The target was an HPr family phosphocarrier protein from Paraburkholderia: MVVMEGWVEVDRRWGRPGYEPTTVACIASGFVSEIVCFANGRFVNGKDAMSVMSLRVRPGTEVRIVATGPDEAAAVQAVCEVLGPQRAAADVYRQTC

The starting binder was an antibody Fv, numbered here sequentially along each chain: VH: QVQLQESGPGLVKPSETLSLTCTVSGFISIIDRWHWVRQAPGKGLEWLGVISRRGRTNYNTPFTSRLTISVDTSKNQFSLKLSSVTAADTAVYYCARYGPRGDYHWGQGTLVTVSS VL: EIVLTQSPDFQSVTPKEKVTITCRASQSVYIFLHWYQQKPDQSPKLLIKYASELASGIPSRFSGSGSGTDFTLTINSLEAEDAATYYCQQDDNNQYTFGQGTKLEIK

Folding the sequences together gives this model.
Amino acid sequence: MVVMEGWVEVDRRWGRPGYEPTTVACIASGFVSEIVCFANGRFVNGKDAMSVMSLRVRPGTEVRIVATGPDEAAAVQAVCEVLGPQRAAADVYRQTC
Amino acid sequence: QVQLQESGPGLVKPSETLSLTCTVSGFISIIDRWHWVRQAPGKGLEWLGVISRRGRTNYNTPFTSRLTISVDTSKNQFSLKLSSVTAADTAVYYCARYGPRGDYHWGQGTLVTVSS
Amino acid sequence: EIVLTQSPDFQSVTPKEKVTITCRASQSVYIFLHWYQQKPDQSPKLLIKYASELASGIPSRFSGSGSGTDFTLTINSLEAEDAATYYCQQDDNNQYTFGQGTKLEIK
Repeated sequence: MVVMEGWVEVDRRWGRPGYEPTTVACIASGFVSEIVCFANGRFVNGKDAMSVMSLRVRPGTEVRIVATGPDEAAAVQAVCEVLGPQRAAADVYRQTC
Repeated sequence: QVQLQESGPGLVKPSETLSLTCTVSGFISIIDRWHWVRQAPGKGLEWLGVISRRGRTNYNTPFTSRLTISVDTSKNQFSLKLSSVTAADTAVYYCARYGPRGDYHWGQGTLVTVSS
Repeated sequence: EIVLTQSPDFQSVTPKEKVTITCRASQSVYIFLHWYQQKPDQSPKLLIKYASELASGIPSRFSGSGSGTDFTLTINSLEAEDAATYYCQQDDNNQYTFGQGTKLEIK
């Protein structure tokens, strides 16, 4: 099975409205691809907010995103942008969620 | 096509600092990881460390006190400095790029000899 | 720290035969296990990524399997050009570890 992955360092704003597990799950759920997030020795379904919360990420935590499916590249990029410091593109995603 | 080329002095004196540069041609993604790996003559591959485009590093434990990896994104370069070298640091040094589909691209390697 | 143990260290093999090389991780690496081929005086060449996916341009006689802790590289019909040293490598948590290598020679 072909996969796409990305790595992202969690932004300093993590925990603020729009920078939280529900935001990640909302954005991830817009993609057909399966999305798995890895951090702190755990891996979880990126489309489930409670699962994302269980990763216990903090600002500076490195998160690995693995996506598999027809829109895997866009999925990886979107989740990385929501978690990371790339404000312009990520702000669009946060506004729709 | 991503290509990597190592450059630097091939001969370094004991106790001095080994300094190498990897020049990357082609696209550099913010999610890329860039590695230094070495191989002593007749030995296996030894990972030294990794750097992200934003400059975050992680070093192999034995090297944490002697190794510095840095990146210059304006020049598409990343660098290795290994201080206080001995003959045990004689090796072929490779730079490598890890991308989002698990695409590893390796440089051709450069032999660095530590000798008086 | 994750240790990768390859088996065997060395194997002399007849052309056209099937070759199996194993790699065992000291703790789970999920699918983040890759295989490399290295010929004398050359850079390592990626063969298999994510345990089982062929890298671009790699002949279909190469295959990989496994997940978690136990991984296998298979060469279904060995060719003379496959004489090389093979390494497994994991990349979990920004920590990279290579196996000790398996040298294949042709009889």

The site lay mostly on the target's strands, where the charged Glu5, Glu9, Glu62 and Arg64 shared a surface with Trp7, Val36, Phe38, Phe43 and the hydrophobic N-terminal residues. All structures and effects on binding below were computed, not measured.

## Candidate 1

Heavy-chain Arg56 to His in CDR-H2 came with heavy-chain Gly102 to His in CDR-H3. Arg56 had formed salt bridges with target Glu9 and Glu62, while Gly102 only grazed Glu5. Predicted binding was reduced, and the starting design remained the incumbent. The candidate could not be placed reliably. Histidine, shorter and mostly neutral, was probably a poor partner for the glutamates, though added bulk at position 102 may also have mattered.

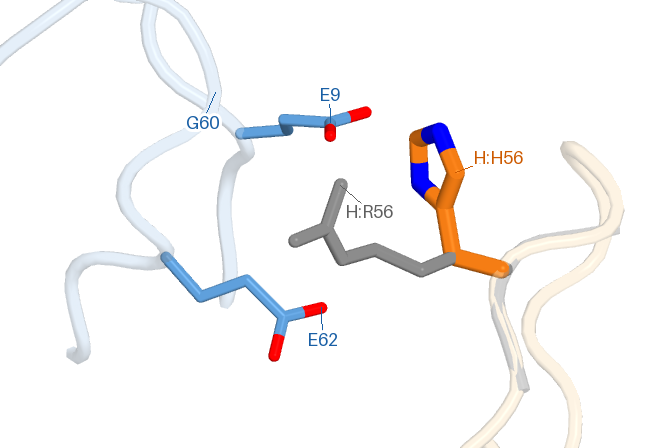
Heavy-chain Arg56 (gray) to His (orange), overlaid on the incumbent's pose, with target Glu9, Gly60 and Glu62 in blue. Throughout, dashed lines are the polar contacts of just the one model drawn; the text counts only contacts that most of the models share.

## Candidate 2

The light chain took Glu53 to Ile in CDR-L2 and Asp92 to Arg in CDR-L3. Glu53 had rested against target Val2, and Asp92 had scarcely reached Arg64. The modelled interaction became much stronger, making this the incumbent. Ile53 lay against target Met1, while Arg92 hydrogen-bonded to the Gly41 backbone and leaned on Phe43. Heavy-chain Ile31 also gained target Trp7, and light-chain Tyr30 gained Val36. Removing carboxylates from largely nonpolar surroundings plausibly helped, but neither mutation could be credited alone.

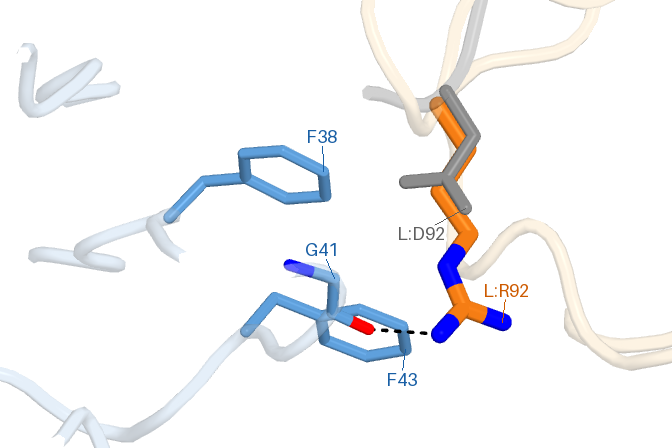
Light-chain Asp92 to Arg near target Phe38, Gly41 and Phe43, with the old binder overlaid on the new pose.

## Candidate 3

Light-chain Tyr50 to Ile replaced a CDR-L2 ring that lay against target Val3 and Glu5 and hydrogen-bonded to the latter. Predicted binding fell sharply, and no dependable pose emerged. Isoleucine offers neither a flat ring nor a hydroxyl, suggesting that hydrophobicity alone was not enough beside Glu5.

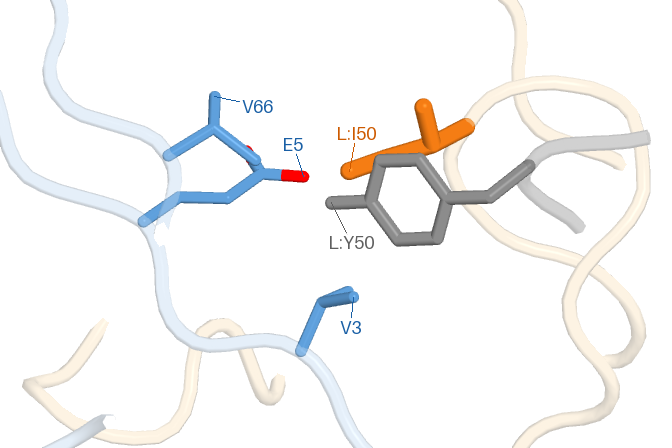
Light-chain Tyr50 to Ile, with target Val3, Glu5 and Val66.

## Candidate 4

Heavy-chain Arg33 to Asn in CDR-H1 was paired with light-chain Phe32 to Val in CDR-L1. Arg33 had lain against target Trp7 and formed a salt bridge with Glu62; Phe32 had contacted Phe38, Arg64 and Val66. The modelled interaction was much weaker, and its geometry was uncertain. Asparagine could not supply the positive charge and valine may have been too short, so either could have been responsible.

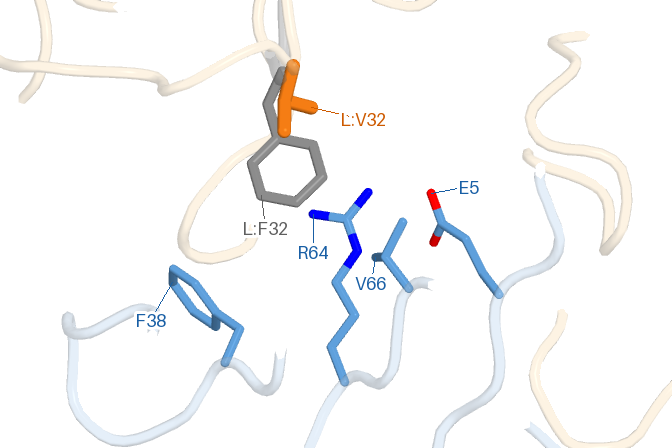
Light-chain Phe32 to Val, overlaid on the incumbent's pose, with target Phe38, Arg64 and Val66.

## Candidate 5

This candidate carried light-chain Tyr30 to Arg in CDR-L1 and Asn93 to Trp in CDR-L3. Tyr30 had covered target Val36 and Phe43, whereas Asn93 merely brushed Phe38 and Gly41. Predicted binding was greatly reduced, with no reliable placement. A charge on that hydrophobic patch was a likely cost, and the bulky tryptophan may have added another.

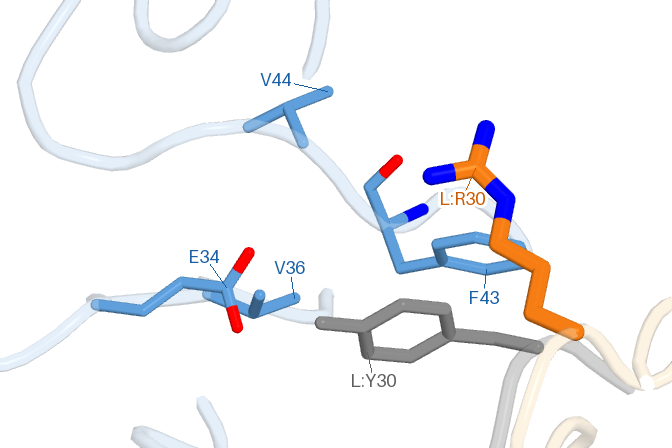
Light-chain Tyr30 to Arg, overlaid on the incumbent's pose, with target Glu34, Val36 and Phe43.

## Candidate 6

Heavy-chain Arg33 to Phe altered the partner of target Trp7 and Glu62, and light-chain Ser28 to Phe enlarged a CDR-L1 residue at the fringe of Phe43. The modelled interaction weakened. Phe33 kept the Trp7 contact without the salt bridge, and Phe28 met target Phe43, which light-chain Arg92 relinquished. Heavy-chain Ile31 lost Trp7, and heavy-chain Arg56 lost a hydrogen bond to the Gly60 backbone. The new aromatic packing apparently did not repay these losses.

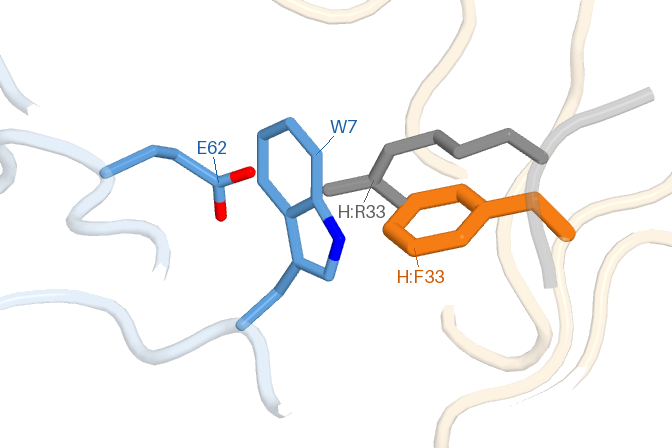
Heavy-chain Arg33 to Phe, with target Trp7 and Glu62.

## Candidate 7

Heavy-chain Pro100 to Ser in CDR-H3 accompanied light-chain Tyr50 to His. Both old residues had hydrogen-bonded to target Glu5, Pro100 backbone to backbone, and Tyr50 had also touched Val3. A large drop in predicted binding followed, leaving no trustworthy structure. Histidine may have lacked tyrosine's reach, and serine may have loosened a loop that proline restrained.

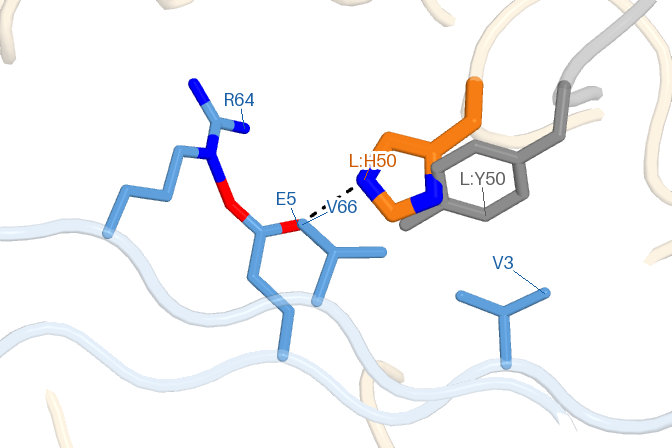
Light-chain Tyr50 to His, with target Val3, Glu5, Arg64 and Val66.

## Candidate 8

The light chain received Ser52 to Leu in CDR-L2 and Asp91 to Gln in CDR-L3. Ser52 had hardly touched target Met1, while Asp91 held Arg64 through a salt bridge and a backbone hydrogen bond. The modelled interaction was far weaker. Without a settled pose, the best guess was the loss of the charge that complemented Arg64.

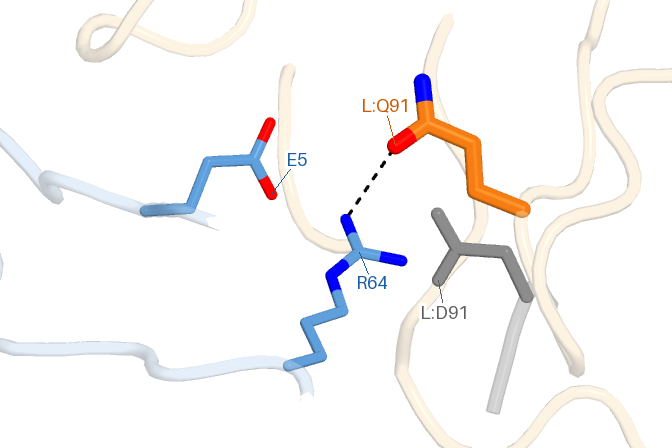
Light-chain Asp91 to Gln, with target Glu5 and Arg64.

## Candidate 9

Heavy-chain Arg33 to Asn was combined with light-chain Arg92 to Asp. The first arginine had engaged target Trp7 and Glu62, the second Gly41 and Phe43. Predicted binding dropped steeply, and the complex was poorly defined. Giving up the Glu62 salt bridge and returning an acid to the aromatic patch could each have contributed.

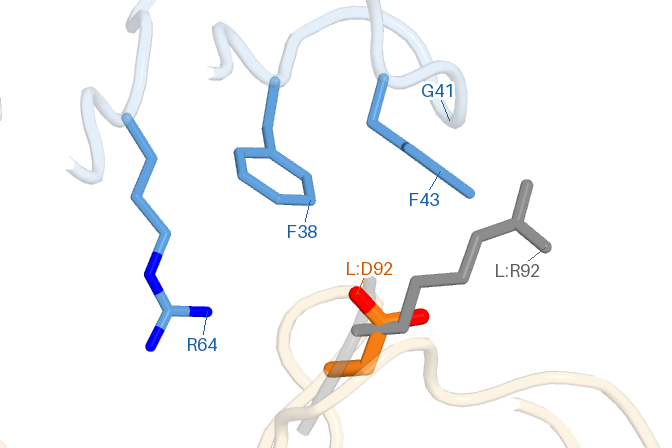
Light-chain Arg92 to Asp, with target Phe38, Gly41, Phe43 and Arg64.

## Candidate 10

Light-chain Arg92 to His and Asn94 to Ser both fell in CDR-L3. Arg92 had contacted target Gly41 and Phe43, and Asn94 had sat against Trp7. The modelled interaction weakened greatly. No pose was firm enough to explain why, although both shorter side chains may have fallen short of their partners.

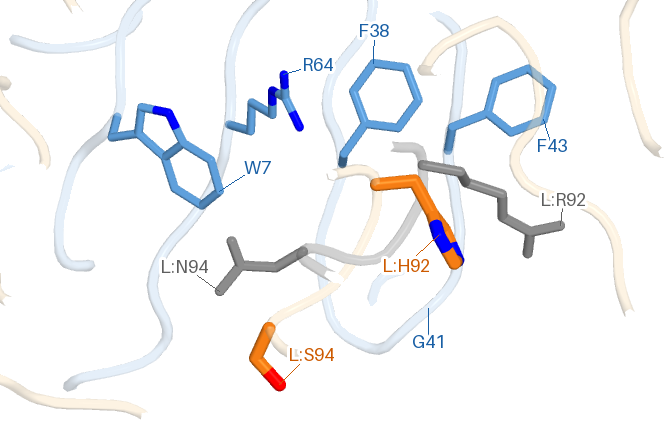
Light-chain Arg92 to His and Asn94 to Ser, with target Trp7, Phe38, Gly41 and Phe43.

## Candidate 11

Heavy-chain Ile31 to Asn changed a CDR-H1 residue that rested on target Trp7. Predicted binding improved, and this candidate became the incumbent. Asn31 touched both Gly6 and Trp7 and hydrogen-bonded to the Trp7 backbone. A polar side chain probably suited this strand because it could satisfy a main-chain group that isoleucine could not.

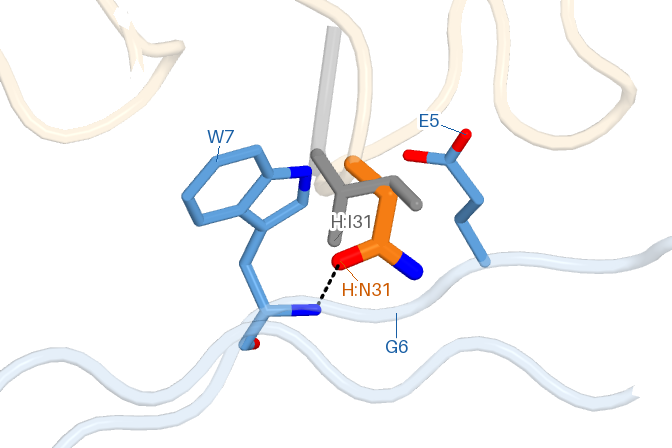
Heavy-chain Ile31 to Asn, with target Glu5, Gly6 and Trp7.

## Candidate 12

Light-chain Ser52 to Ile came with light-chain Asp91 to Tyr. Ser52 had no consistent partner, and Asp91 was paired with target Arg64. The result was a much weaker modelled interaction. Ile52 reached target Met1, while Tyr91 hydrogen-bonded to Glu5, lay against Arg64 and kept the backbone bond to it. However, the salt bridge was gone, heavy-chain Tyr98 lost its hydrogen bond to Arg64, and heavy-chain Asn31 lost its packing. As in candidate 8, Arg64 seemed to need an acidic partner, though position 52 changed both times.

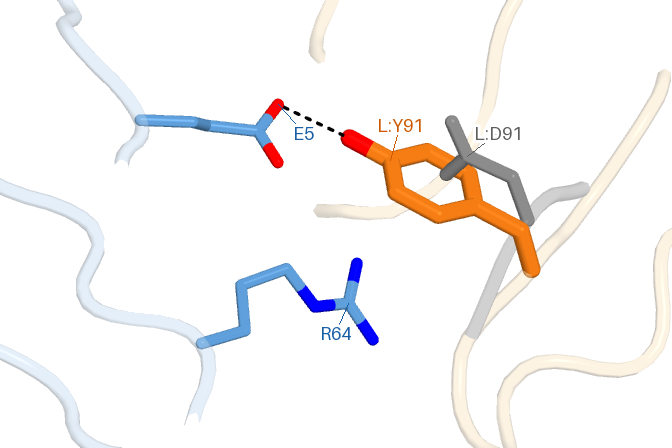
Light-chain Asp91 to Tyr, with target Glu5 and Arg64.

## Candidate 13

Heavy-chain Pro100 to Tyr replaced a residue that touched target Met4 and shared a main-chain hydrogen bond with Glu5. Predicted binding was much reduced. Tyr100 kept both contacts, but elsewhere in the heavy chain Asn31 lost its packing against target Trp7, Arg56 its salt bridge with Glu62, and Arg101 its bond to the Val3 backbone. Compact, rigid proline may have helped seat the surrounding loops.

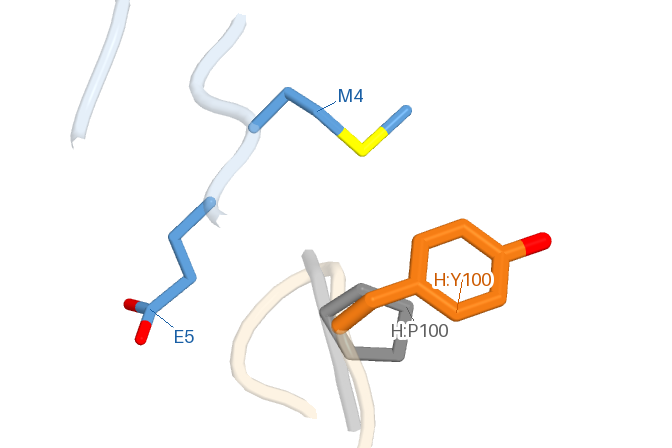
Heavy-chain Pro100 to Tyr, with target Met4 and Glu5.

## Candidate 14

Light-chain Arg92 to Val exchanged the side chain that bonded to the target's Gly41 backbone and leaned on Phe43. Predicted binding was essentially unchanged, and the incumbent stayed. Val92 contacted target Phe38 instead, while light-chain Tyr30 lost Phe38 and light-chain Asn94 lost Trp7. Arginine's charge and hydrogen bond thus appeared dispensable, perhaps because nonpolar packing compensated.

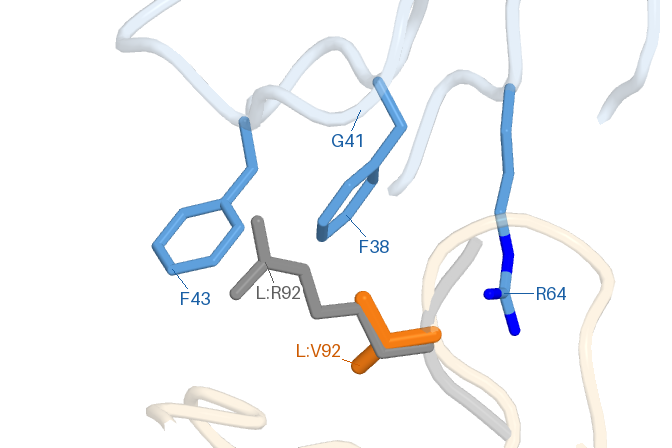
Light-chain Arg92 to Val, with target Phe38, Gly41, Phe43 and Arg64.

## Candidate 15

Heavy-chain Pro100 to Ser was joined by light-chain Arg92 to Phe. Pro100 had met target Met4 and Glu5, and Arg92 had met Gly41 and Phe43. The modelled interaction got weaker. Ser100 kept the main-chain bond and added another to the Glu5 backbone, but left Met4. Phe92 settled against Phe38 and Phe43, while light-chain Tyr30 lost Val36 and Phe38 and heavy-chain Asn31 lost its Trp7 packing. Either proline's absence or competition between the binder's rings could explain the decline.

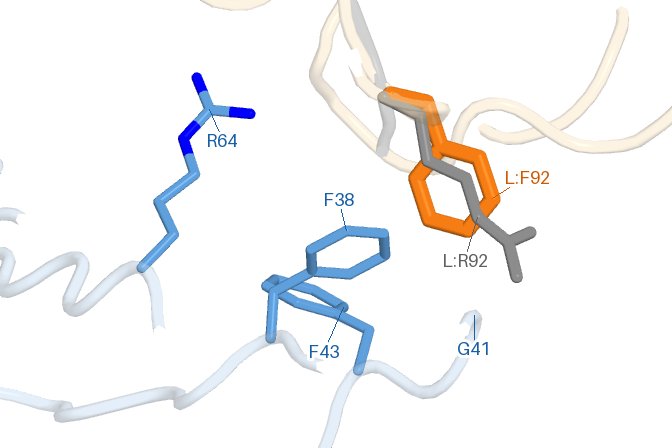
Light-chain Arg92 to Phe, with target Phe38, Gly41, Phe43 and Arg64.

## Candidate 16

Here the mutations were heavy-chain Arg33 to Leu and light-chain Tyr30 to Arg. Arg33 had engaged target Trp7 and Glu62, while Tyr30 by now hydrogen-bonded to Glu34 and covered Val36, Phe38 and Phe43. Predicted binding fell heavily, and no convincing pose was found. Losing a salt bridge and a broad aromatic contact together was the probable cause.

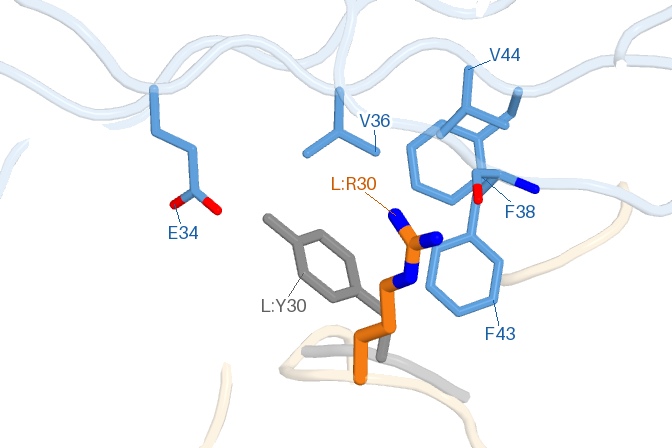
Light-chain Tyr30 to Arg, overlaid on the incumbent's pose, with target Glu34, Val36, Phe38 and Phe43.

## Candidate 17

Heavy-chain Asn31 to Ser was paired with light-chain Phe32 to Leu. Asn31 had touched target Gly6 and Trp7 and bonded to the Trp7 backbone; Phe32 had contacted Phe38, Arg64 and Val66. The modelled interaction grew stronger, and this became the incumbent. Ser31 retained only the hydrogen bond, and Leu32 kept Phe38 and Arg64 but not Val66. These contacts did not explain the gain, which could not be assigned to either mutation.

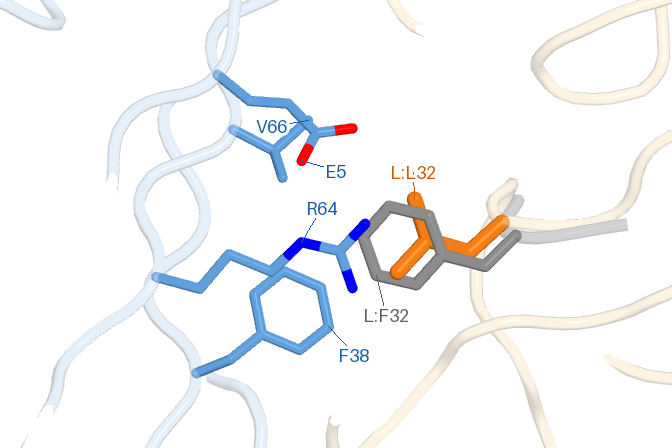
Light-chain Phe32 to Leu, with target Phe38, Arg64 and Val66.

## Candidate 18

Light-chain Tyr30 to Arg was made alone, replacing the ring that hydrogen-bonded to target Glu34 and lay across Glu34, Val36, Phe38 and Phe43. Predicted binding was greatly reduced, and the pose was unresolved. Although arginine could in principle pair with Glu34, it apparently could not replace the ring on this mostly hydrophobic patch. This mutation may therefore have sufficed to weaken the modelled interaction in candidates 5 and 16.

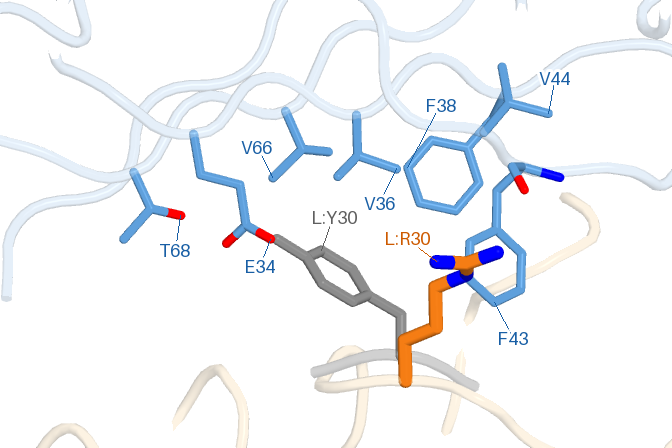
Light-chain Tyr30 to Arg, overlaid on the incumbent's pose, with target Glu34, Val36, Phe38 and Phe43.

## The resulting design

Candidate 17 was the best overall, with predicted binding far above that of the start. It carried heavy-chain Ile31 to Ser, by way of Asn, and light-chain Phe32 to Leu, Glu53 to Ile and Asp92 to Arg.

Its sequence was: VH: QVQLQESGPGLVKPSETLSLTCTVSGFISISDRWHWVRQAPGKGLEWLGVISRRGRTNYNTPFTSRLTISVDTSKNQFSLKLSSVTAADTAVYYCARYGPRGDYHWGQGTLVTVSS VL: EIVLTQSPDFQSVTPKEKVTITCRASQSVYILLHWYQQKPDQSPKLLIKYASILASGIPSRFSGSGSGTDFTLTINSLEAEDAATYYCQQDRNNQYTFGQGTKLEIK

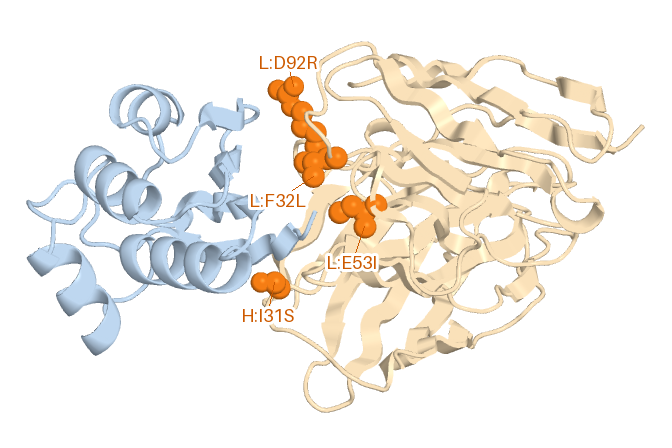
The whole final complex, with the target pale blue, the binder pale orange and side chains that differ from the start as orange spheres.

The predictions favored a polar network around target Glu5 and Arg64, built from a tyrosine at light-chain 50, an acid at light-chain 91 and heavy-chain Tyr98. Heavy-chain arginines 33, 56 and 101 complemented target Glu62, Glu9 and Glu72 respectively, although Tyr98 and Arg101 were never varied. Proline was preferred at heavy-chain 100, as was a small polar residue at heavy-chain 31 that could bond to the Trp7 backbone.

On the target's hydrophobic surfaces, the predictions favored light-chain Tyr30 across Val36, Phe38 and Phe43. Paired mutations also supported light-chain Leu32 against Phe38 and Ile53 against Met1, while light-chain 92 accepted arginine or valine about equally.

The clearest things to avoid were arginine at light-chain 30, isoleucine at light-chain 50 and tyrosine at heavy-chain 100. Less directly, the predictions argued against an acid at light-chain 92 and against trading any of the tested salt bridges for extra packing.